The target is a DUF1801 domain-containing protein from Rhodobacterales: MRTLIKSVAQADPTIGSVREERAWGQPSFRTPHKGIGTAVRLGRSKSGIPHLYVHCQTTLIADFRAKWGDDFAYDGNRGLAVTDPNDPRIADFIHSVLSYRLR

The starting binder is a nanobody (VHH) of 115 residues: QVQLVESGGGLVQAGGSLRLSCAASGFPVSYYSMYWYRQAPGKEREWVAAIYSISGRTEYADSVKGRFTISRDNAKNTVYLQMNSLKPEDTAVYYCYVFIAGPYWGQGTQVTVSA

This is the structural model for those sequences.
């Protein structure tokens, strides 16, 4: 997941790079630019399924769910289950997080 | 194939208006966030406006807020940038952009604002 997040950022010259931090003991990524993007955290569900977590007040999960519905599993308005990190829609989701405030 | 084609650029006097179009093909414009960027000579490409996917919510760079409006017509699969109260500093090539498993840019349309 780290490699995919970095490659998505590098593929968009308006993002370019990400800063890795720890948030609640989990790896967290965002663009270092003020007011651009929001954080994505790497975690797992209680059952150990990899997840991408975002702030629950964003529209990121809701917008993704409106497009793809039950093709994916969700944790409320904050989590997206990742069973196949090679699904190109996962890269699309990561991009939407990293550019959220660039709108 | 994903394709973006911008049009509507031109020469306009300061205080004037232009409407740019971005005709999209290969994807529905409502499924992906769509962006306008611009690049003036000798400067880096900068973000101008965004329209988010399903919601249609819009955001603008501070330099254009209140003057520019991004919109879309899903039936025509087209995104627009209405530019009002144009200033010489708005002079740039304007690019449409979408990310679909990678970046896609249009070829750009020139906007020139004379004093």
């Amino acid at each position: 997941m780290r490699t995919l997040i970095k490659s998505v950022a590098q593929a968009d010259p308006t993002i370019g790079s990400v800063r890795e931090e720890r948030a609640w003991g989990q790896p967290s990524f965002r663009t270092p630019h003020k007011g651009i993007g929001t954080a994505v955290r790497l975690g797992r569900s209680k059952s150990g399924i990899p997840h991408l977590y975002v702030h629950c007040q964003t529209t990121l999960i809701a917008d993704f769910r409106a497009k793809w519905g039950d093709d994916f599993a969700y944790d409320g308005n904050r989590g997206l289950a990742v069973t196949d990190p090679n699904d190109p829609r996962i890269a699309d989701f990561i991009h939407s997080v990293l550019s959220y405030r660039l709108r | 194939q994903v394709q973006l084609v911008e049009s509507g650029g031109g020469l306009v006097q300061a205080g004037g208006s232009l409407r740019l179009s971005c005709a999209a093909s290969g994807f529905p414009v409502s499924y992906y966030s769509m962006y306008w960027y611009r690049q003036a000579p000798g400067k880096e490409r900068e973000w101008v406006a965004a329209i988010y996917s399903i919601s249609g919510r819009t955001e603008y760079a501070d330099s254009v807020k209140g003057r520019f409006t991004i919109s879309r017509d899903n039936a025509k699969n087209t995104v627009y940038l209405q530019m009002n109260s144009l200033k010489p500093e708005d002079t740039a090539v304007y690019y449409c952009y979408v990310f679909i498993a990678g970046p896609y840019w249009g070829q750009g349309t020139q906007v020139t604002v004379s004093a």

The site is mostly helical, with adjoining loops. The binder's CDR3 lies against target V8, A11, D12, D92 and H95, and its framework residues Y37 and W105 meet target T14 and P13. CDR1 reaches target K67, W68 and S99, while CDR2 rests on target A66 and K67. Numbering runs sequentially along each chain, not by an antibody scheme.

All structures and outcomes here are computed rather than measured, with the effect of each replacement inferred from how a predictive model rates the interface. Each variant is compared with the parent, meaning the best design up to that point.

Y31L replaces a CDR1 tyrosine that packs against target K67 and W68 and hydrogen-bonds to K67 through its backbone. Predicted binding is essentially unchanged, and the parent stays. Leucine keeps both interactions with K67 but loses W68, while binder Y97 picks up packing on target H95. The ring's contact with W68 therefore seems dispensable.

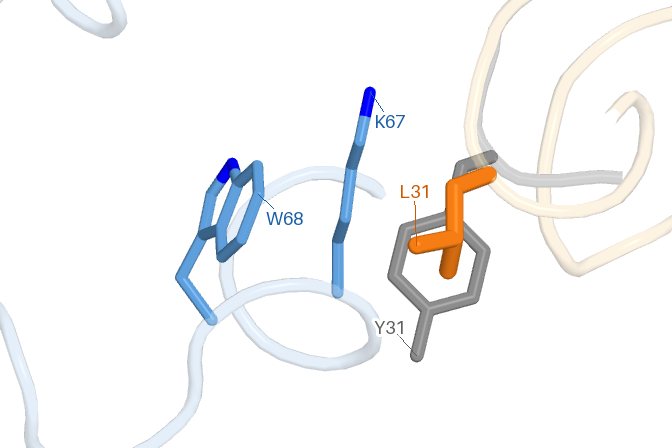
Y31L is shown with target K67 and W68, with the old side chain in gray, the new one in orange and target residues in blue. In every panel, a dashed line is a polar contact in that particular model; only those that persist from model to model count as bonds in the text.

Y52T shortens a CDR2 tyrosine that only grazes target S99, Y100 and R101. The variant is predicted to bind better and becomes the parent. The threonine packs against target R103, binder E59 gains contact with target L102, and binder Y35 with target H95. Removing a bulky, little-used ring probably lets the end of the target chain settle against CDR2.

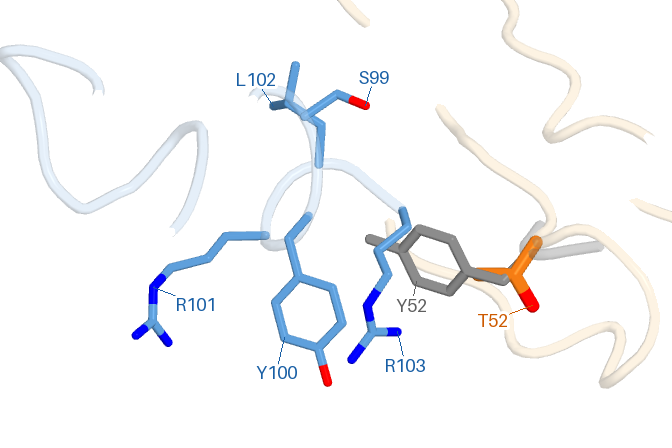
Y52T is shown with target S99, Y100, R101, L102 and R103.

Y32F removes the hydroxyl from a CDR1 tyrosine that lightly brushes target W68 and D92. Predicted binding is reduced, so the tyrosine stays. The model no longer places the binder with confidence, and the faint original contacts do not explain why the hydroxyl should matter.

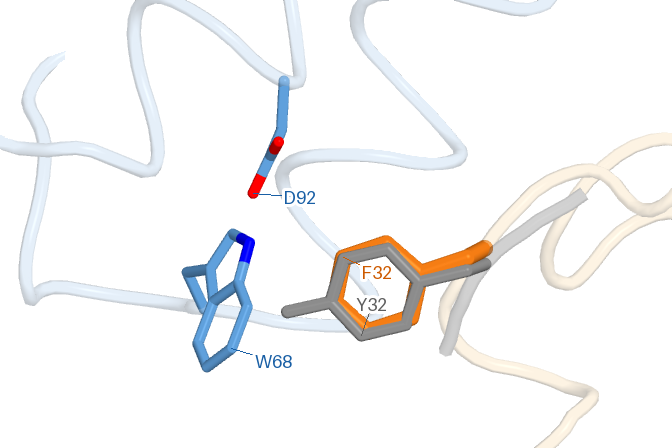
Y32F is shown with target W68 and D92.

S33D puts a negative charge in CDR1, where the serine has no consistent contact with the target. It outperforms the parent in silico and is carried forward. The aspartate packs against target R103 and forms a salt bridge with it. Elsewhere, binder R57 gains a hydrogen bond to target T59 and a salt bridge to target D63, and binder Y97 hydrogen-bonds to target H95. The likeliest source of the gain is that an idle position now complements the arginine's positive charge.

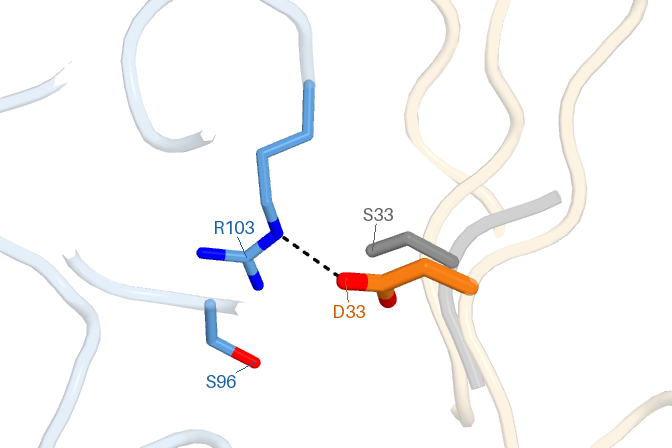
S33D is shown with target S96 and R103.

I54P changes a CDR2 isoleucine that, in the current parent, packs against target K67. Predicted binding is much stronger, and this variant becomes the parent. The proline lies against D63, A66 and K67 on the target helix, although binder Y97 loses its packing on target D12. Proline restricts the backbone and offers a compact nonpolar ring, so it may hold the loop in a shape that suits the helix surface.

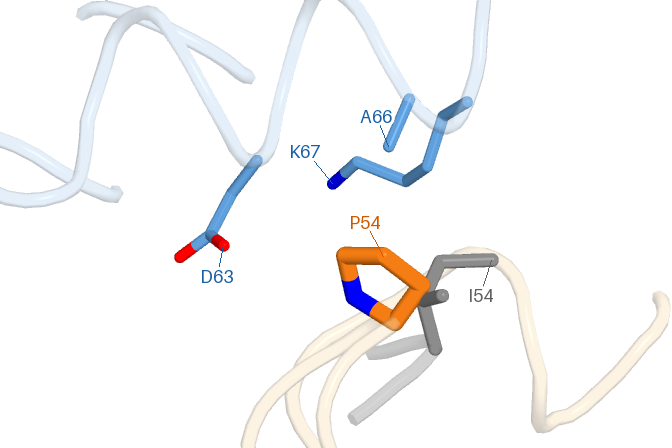
I54P is shown with target D63, A66 and K67.

Y31T places a small, branched residue where the parent's tyrosine packs on target W68 and makes a backbone hydrogen bond to target K67. The two designs rank about level, and the tyrosine is retained. Threonine keeps the W68 contact but loses the hydrogen bond. Binder D33 gains a salt bridge to K67 and binder Y97 packs on target H95, while binder P54 slips off target D63. These shifts may cancel, and position 31 again appears not to need a ring.

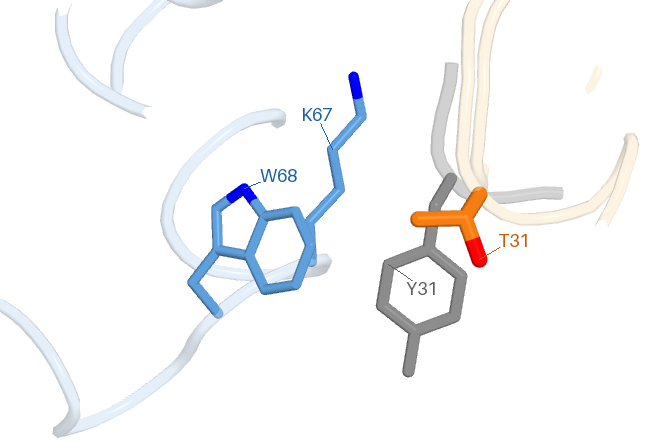
Y31T is shown with target K67 and W68.

D33Y exchanges the binder aspartate, which packs and pairs with target R103, for a large neutral ring. The variant ranks worse and is dropped. The tyrosine finds plenty to do, hydrogen-bonding to target T59 and D63 and packing on L60, D63, S96 and Y100. But the salt bridge is gone, binder T52 also loses R103, and binder W47 shifts from target L102 to R101. Despite other new contacts, including one from the backbone of binder S55 to D63, the hold on the target's last residues seems to be worth more.

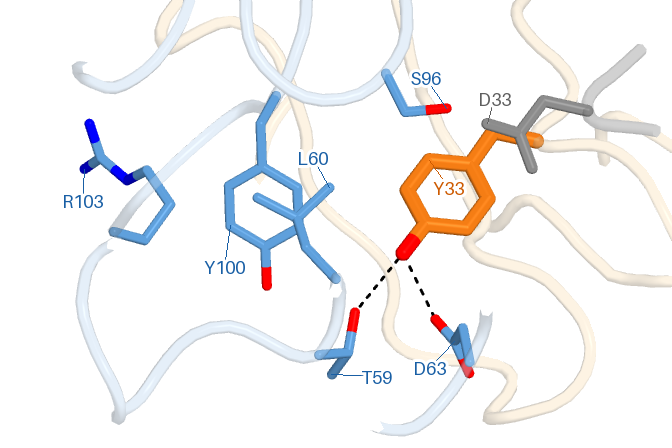
D33Y is shown with target T59, L60, D63, S96, Y100 and R103.

F99I alters the CDR3 phenylalanine that sits against target V8, A91, D92 and H95. Predicted binding is sharply reduced, and the parent stands. No reliable pose emerges, so there are no new contacts to read. Isoleucine is hydrophobic too, but it is shorter and branches close to the backbone, and it probably cannot cover the patch as a flat ring does.

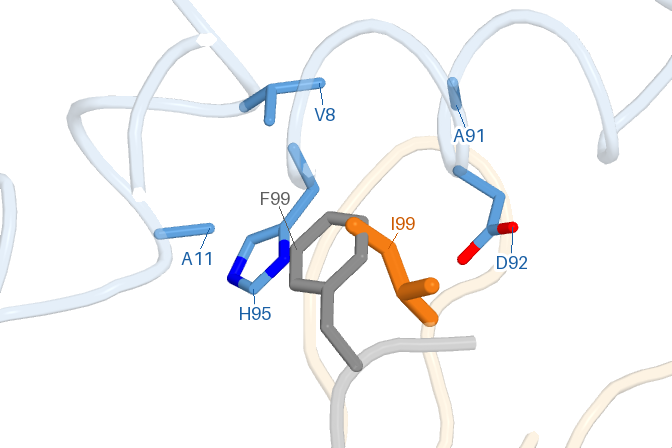
F99I is shown with target V8, A11, A91, D92 and H95.

F99R offers the same patch, the binder phenylalanine's contact with target V8, A91, D92 and H95, a long cationic side chain. This variant is predicted to bind far worse and is set aside. The binder's placement becomes uncertain. Arginine could in principle pair with D92, but that prospect apparently does not make up for losing the ring against a partly nonpolar surface.

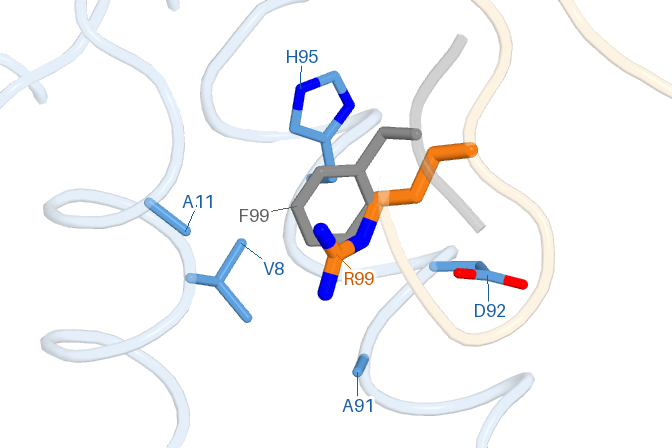
F99R is shown with target V8, A11, A91, D92 and H95.

S53E lengthens and charges a CDR2 serine at the fringe of target D63, K67 and R103. It underperforms the parent by a wide margin in silico, so serine stays. The glutamate only skims D63 and K67, and it is binder D33 that gains a salt bridge to K67. The contacts say little about so large a loss, though a bigger side chain may disturb the loop next to binder P54.

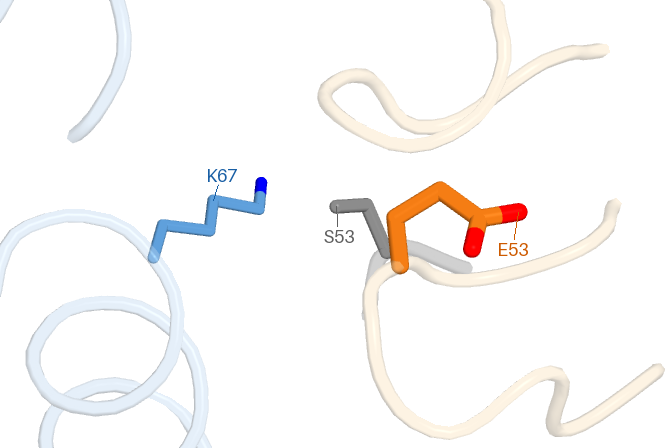
S53E is shown with target K67.

F99M swaps the binder ring lying on target V8, A91, D92 and H95 for a flexible, nonpolar chain. Predicted binding is much weaker, and phenylalanine is kept. The model cannot settle on a pose. Since methionine comes close to phenylalanine in size and hydrophobicity, the ring's flatness and rigidity are probably what count.

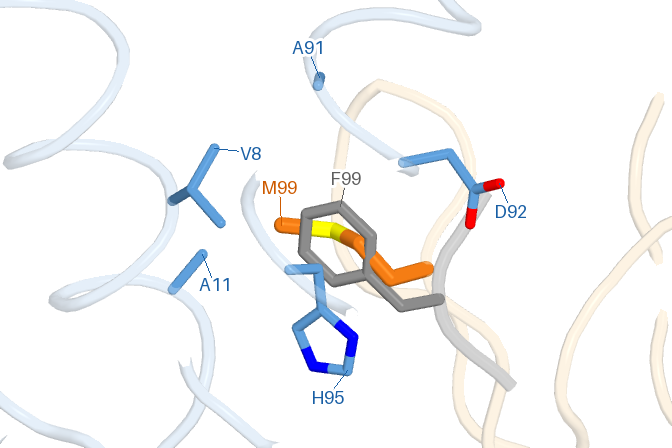
F99M is shown with target V8, A11, A91, D92 and H95.

Y32Q puts a polar amide in place of the CDR1 tyrosine at the edge of target W68 and D92. The variant ranks below the parent and is not kept. Glutamine retains only a glancing contact with D92. Neither a plain ring nor a polar group alone has matched tyrosine, which may need both features to support the loop, although the contacts do not establish this.

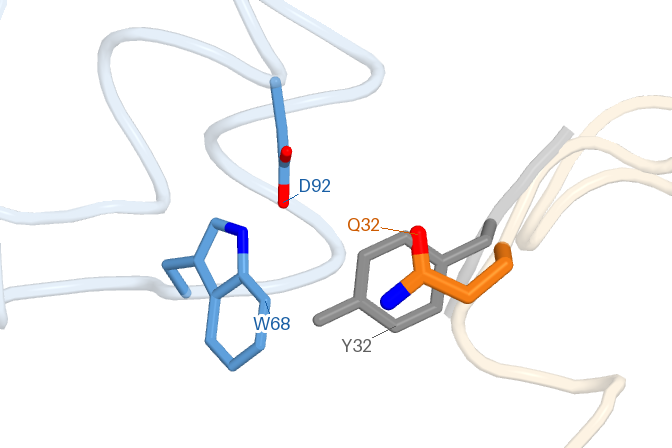
Y32Q is shown with target W68 and D92.

F99Q brings a neutral polar side chain to the binder position that packs on target V8, A91, D92 and H95. Predicted binding falls steeply, leaving the parent in place. Again there is no trustworthy pose. Branched, flexible, charged and polar side chains have all fared badly here, which suggests that the aromatic ring anchors CDR3.

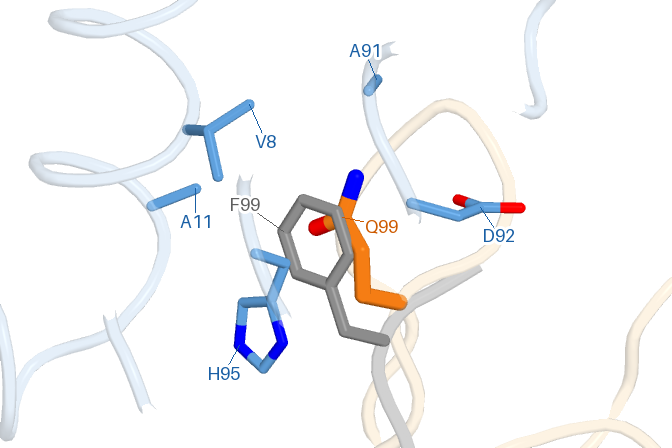
F99Q is shown with target V8, A11, A91, D92 and H95.

S53N makes a modest, uncharged enlargement of the binder serine that lies just within reach of target D63, K67 and R103. It ranks far worse and is discarded. Asparagine barely reaches K67, and binder R57 loses its hydrogen bond to target T59. Charge cannot account for both this result and that of glutamate, so limited room or a role for serine in shaping the loop is the more plausible explanation.

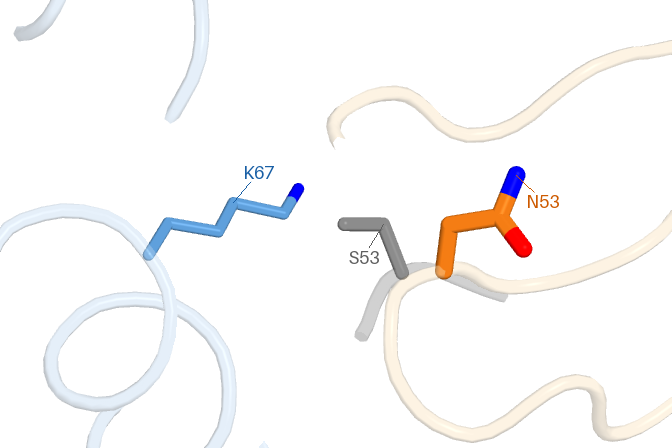
S53N is shown with target K67.

T52A trims the CDR2 threonine that packs against target R103. Predicted binding is improved, and the variant takes over as parent. Alanine still touches R103, the backbone of binder S53 now hydrogen-bonds to that residue, and binder E59 packs on target L102. The gain comes even though binder P54 loses target A66 and binder R57 loses its bonds to target T59 and D63. From tyrosine to threonine to alanine, each reduction in size has helped, probably by letting R103 approach the loop backbone.

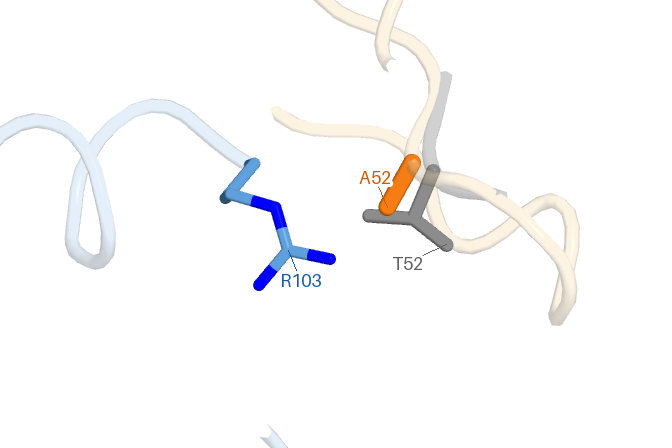
T52A is shown with target R103.

E59Q neutralizes a CDR2 glutamate that packs against target L102 and R103. There is no appreciable change in predicted binding, and the parent keeps its glutamate. Glutamine makes the same contacts. Despite the nearby arginine, this position seems to contribute through shape more than charge.

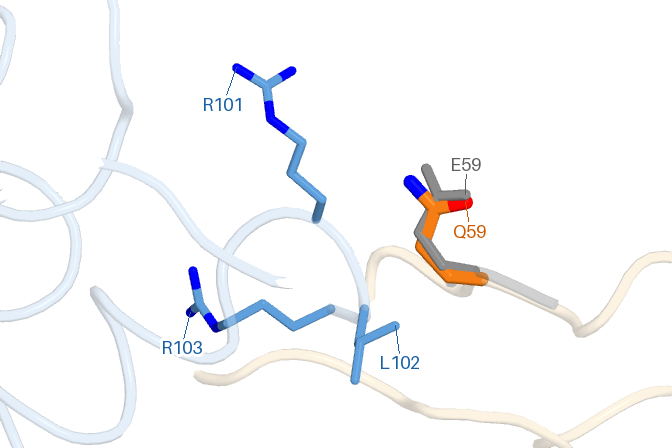
E59Q is shown with target R101, L102 and R103.

Y31W enlarges the CDR1 ring that packs on target K67 and W68, at a position whose backbone hydrogen-bonds to K67. The variant is predicted to bind worse and is not adopted. Tryptophan preserves all these contacts, but binder P54 loses its packing on K67. Since leucine and threonine are tolerated, the extra bulk may be interfering with how CDR2 meets the same lysine.

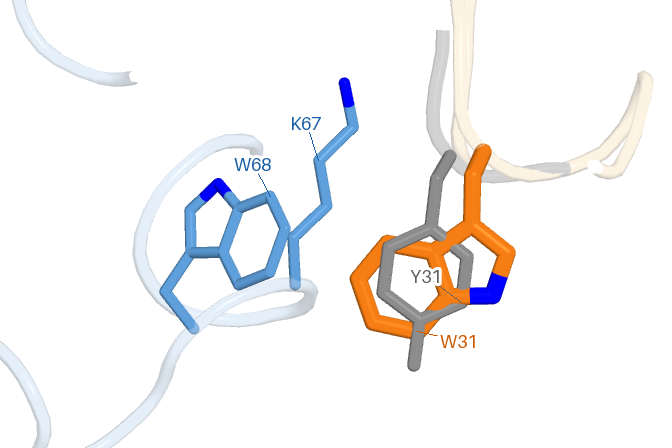
Y31W is shown with target K67 and W68.

A50M extends a CDR2 alanine that is in marginal contact with target L102 and R103. Predicted binding is greatly reduced, so alanine remains. Methionine finds no stable partner on the target, binder D33 loses its packing and salt bridge with R103, and binder W47 moves from L102 to target R101. New contacts from binder Y35 to target S99 and from the binder S53 backbone to target K67 do not compensate. The longer side chain probably takes up space that the target's last residues need.

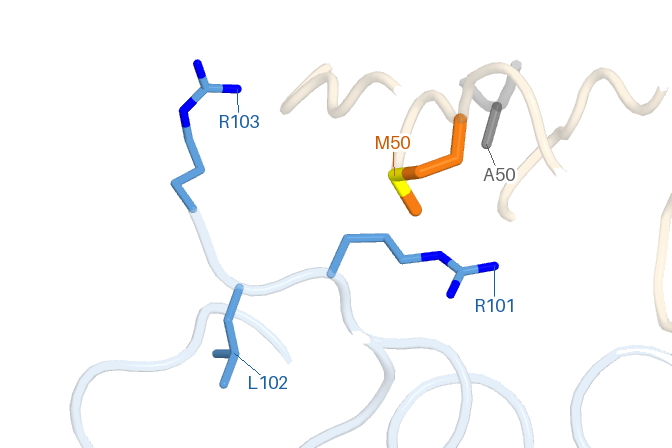
A50M is shown with target R101, L102 and R103.

P103R replaces the binder's CDR3 proline, which packs against target A11. The variant underperforms badly in silico, and the proline stays. Arginine hardly touches A11. The replacement gives up a small nonpolar contact along with a backbone restraint, and either loss could unsettle the loop carrying binder F99.

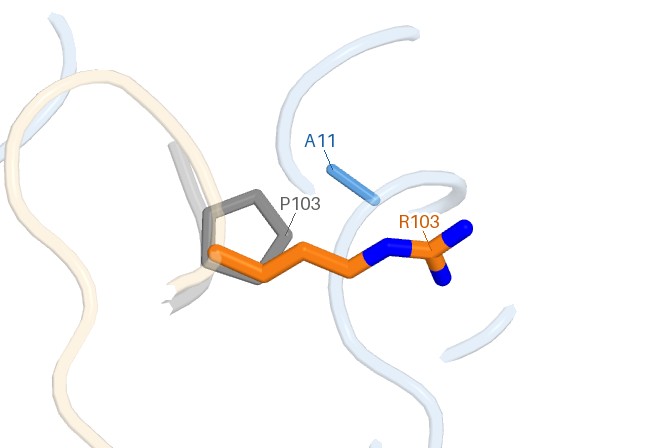
P103R is shown with target A11.

The best design overall carries S33D, Y52A (reached by way of threonine) and I54P. It ranks far better than the starting nanobody, and its interface is predicted with confidence.

Its sequence is: QVQLVESGGGLVQAGGSLRLSCAASGFPVSYYDMYWYRQAPGKEREWVAAIASPSGRTEYADSVKGRFTISRDNAKNTVYLQMNSLKPEDTAVYYCYVFIAGPYWGQGTQVTVSA

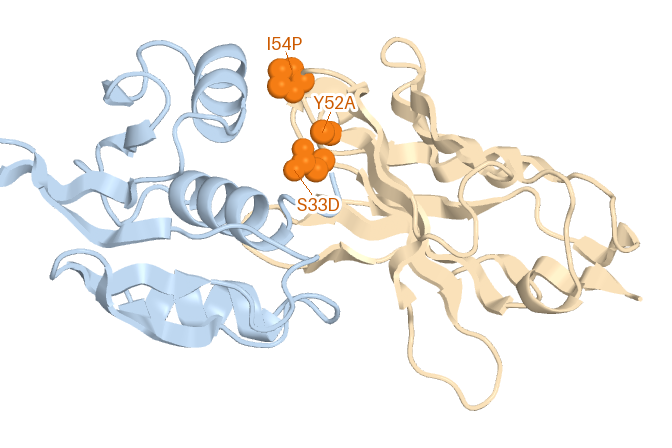
The whole final complex is shown with the target in pale blue, the binder in pale orange and the side chains that differ from the start as orange spheres.

The predictions favor a binder that makes room for target L102 and R103, at the end of the chain as modelled. That means an aspartate at binder position 33 to pair with R103 and hydrogen-bond to target S96, small residues at 50 and 52, and serine at 53, whose backbone also meets R103. Binder W47 and either glutamate or glutamine at 59 provide the surrounding packing. Against the target helix bearing D63 and K67, proline is favored at binder position 54.

In CDR3, the predictions favor phenylalanine at binder position 99, against target V8, A91, D92 and H95, and proline at 103, against target A11. Binder Y35, Y37, Y97, A101 and W105 complete the interface with hydrogen bonds and packing, though none has been varied. In CDR1, tyrosine is preferred at 32, while 31 accommodates tyrosine, leucine or threonine.

What the predictions disfavor is a nonaromatic side chain at binder position 99, arginine at 103, tryptophan at 31, and added bulk at 50, 52 or 53. They also argue against giving up the salt bridge to target R103, even for a side chain that touches more of the target.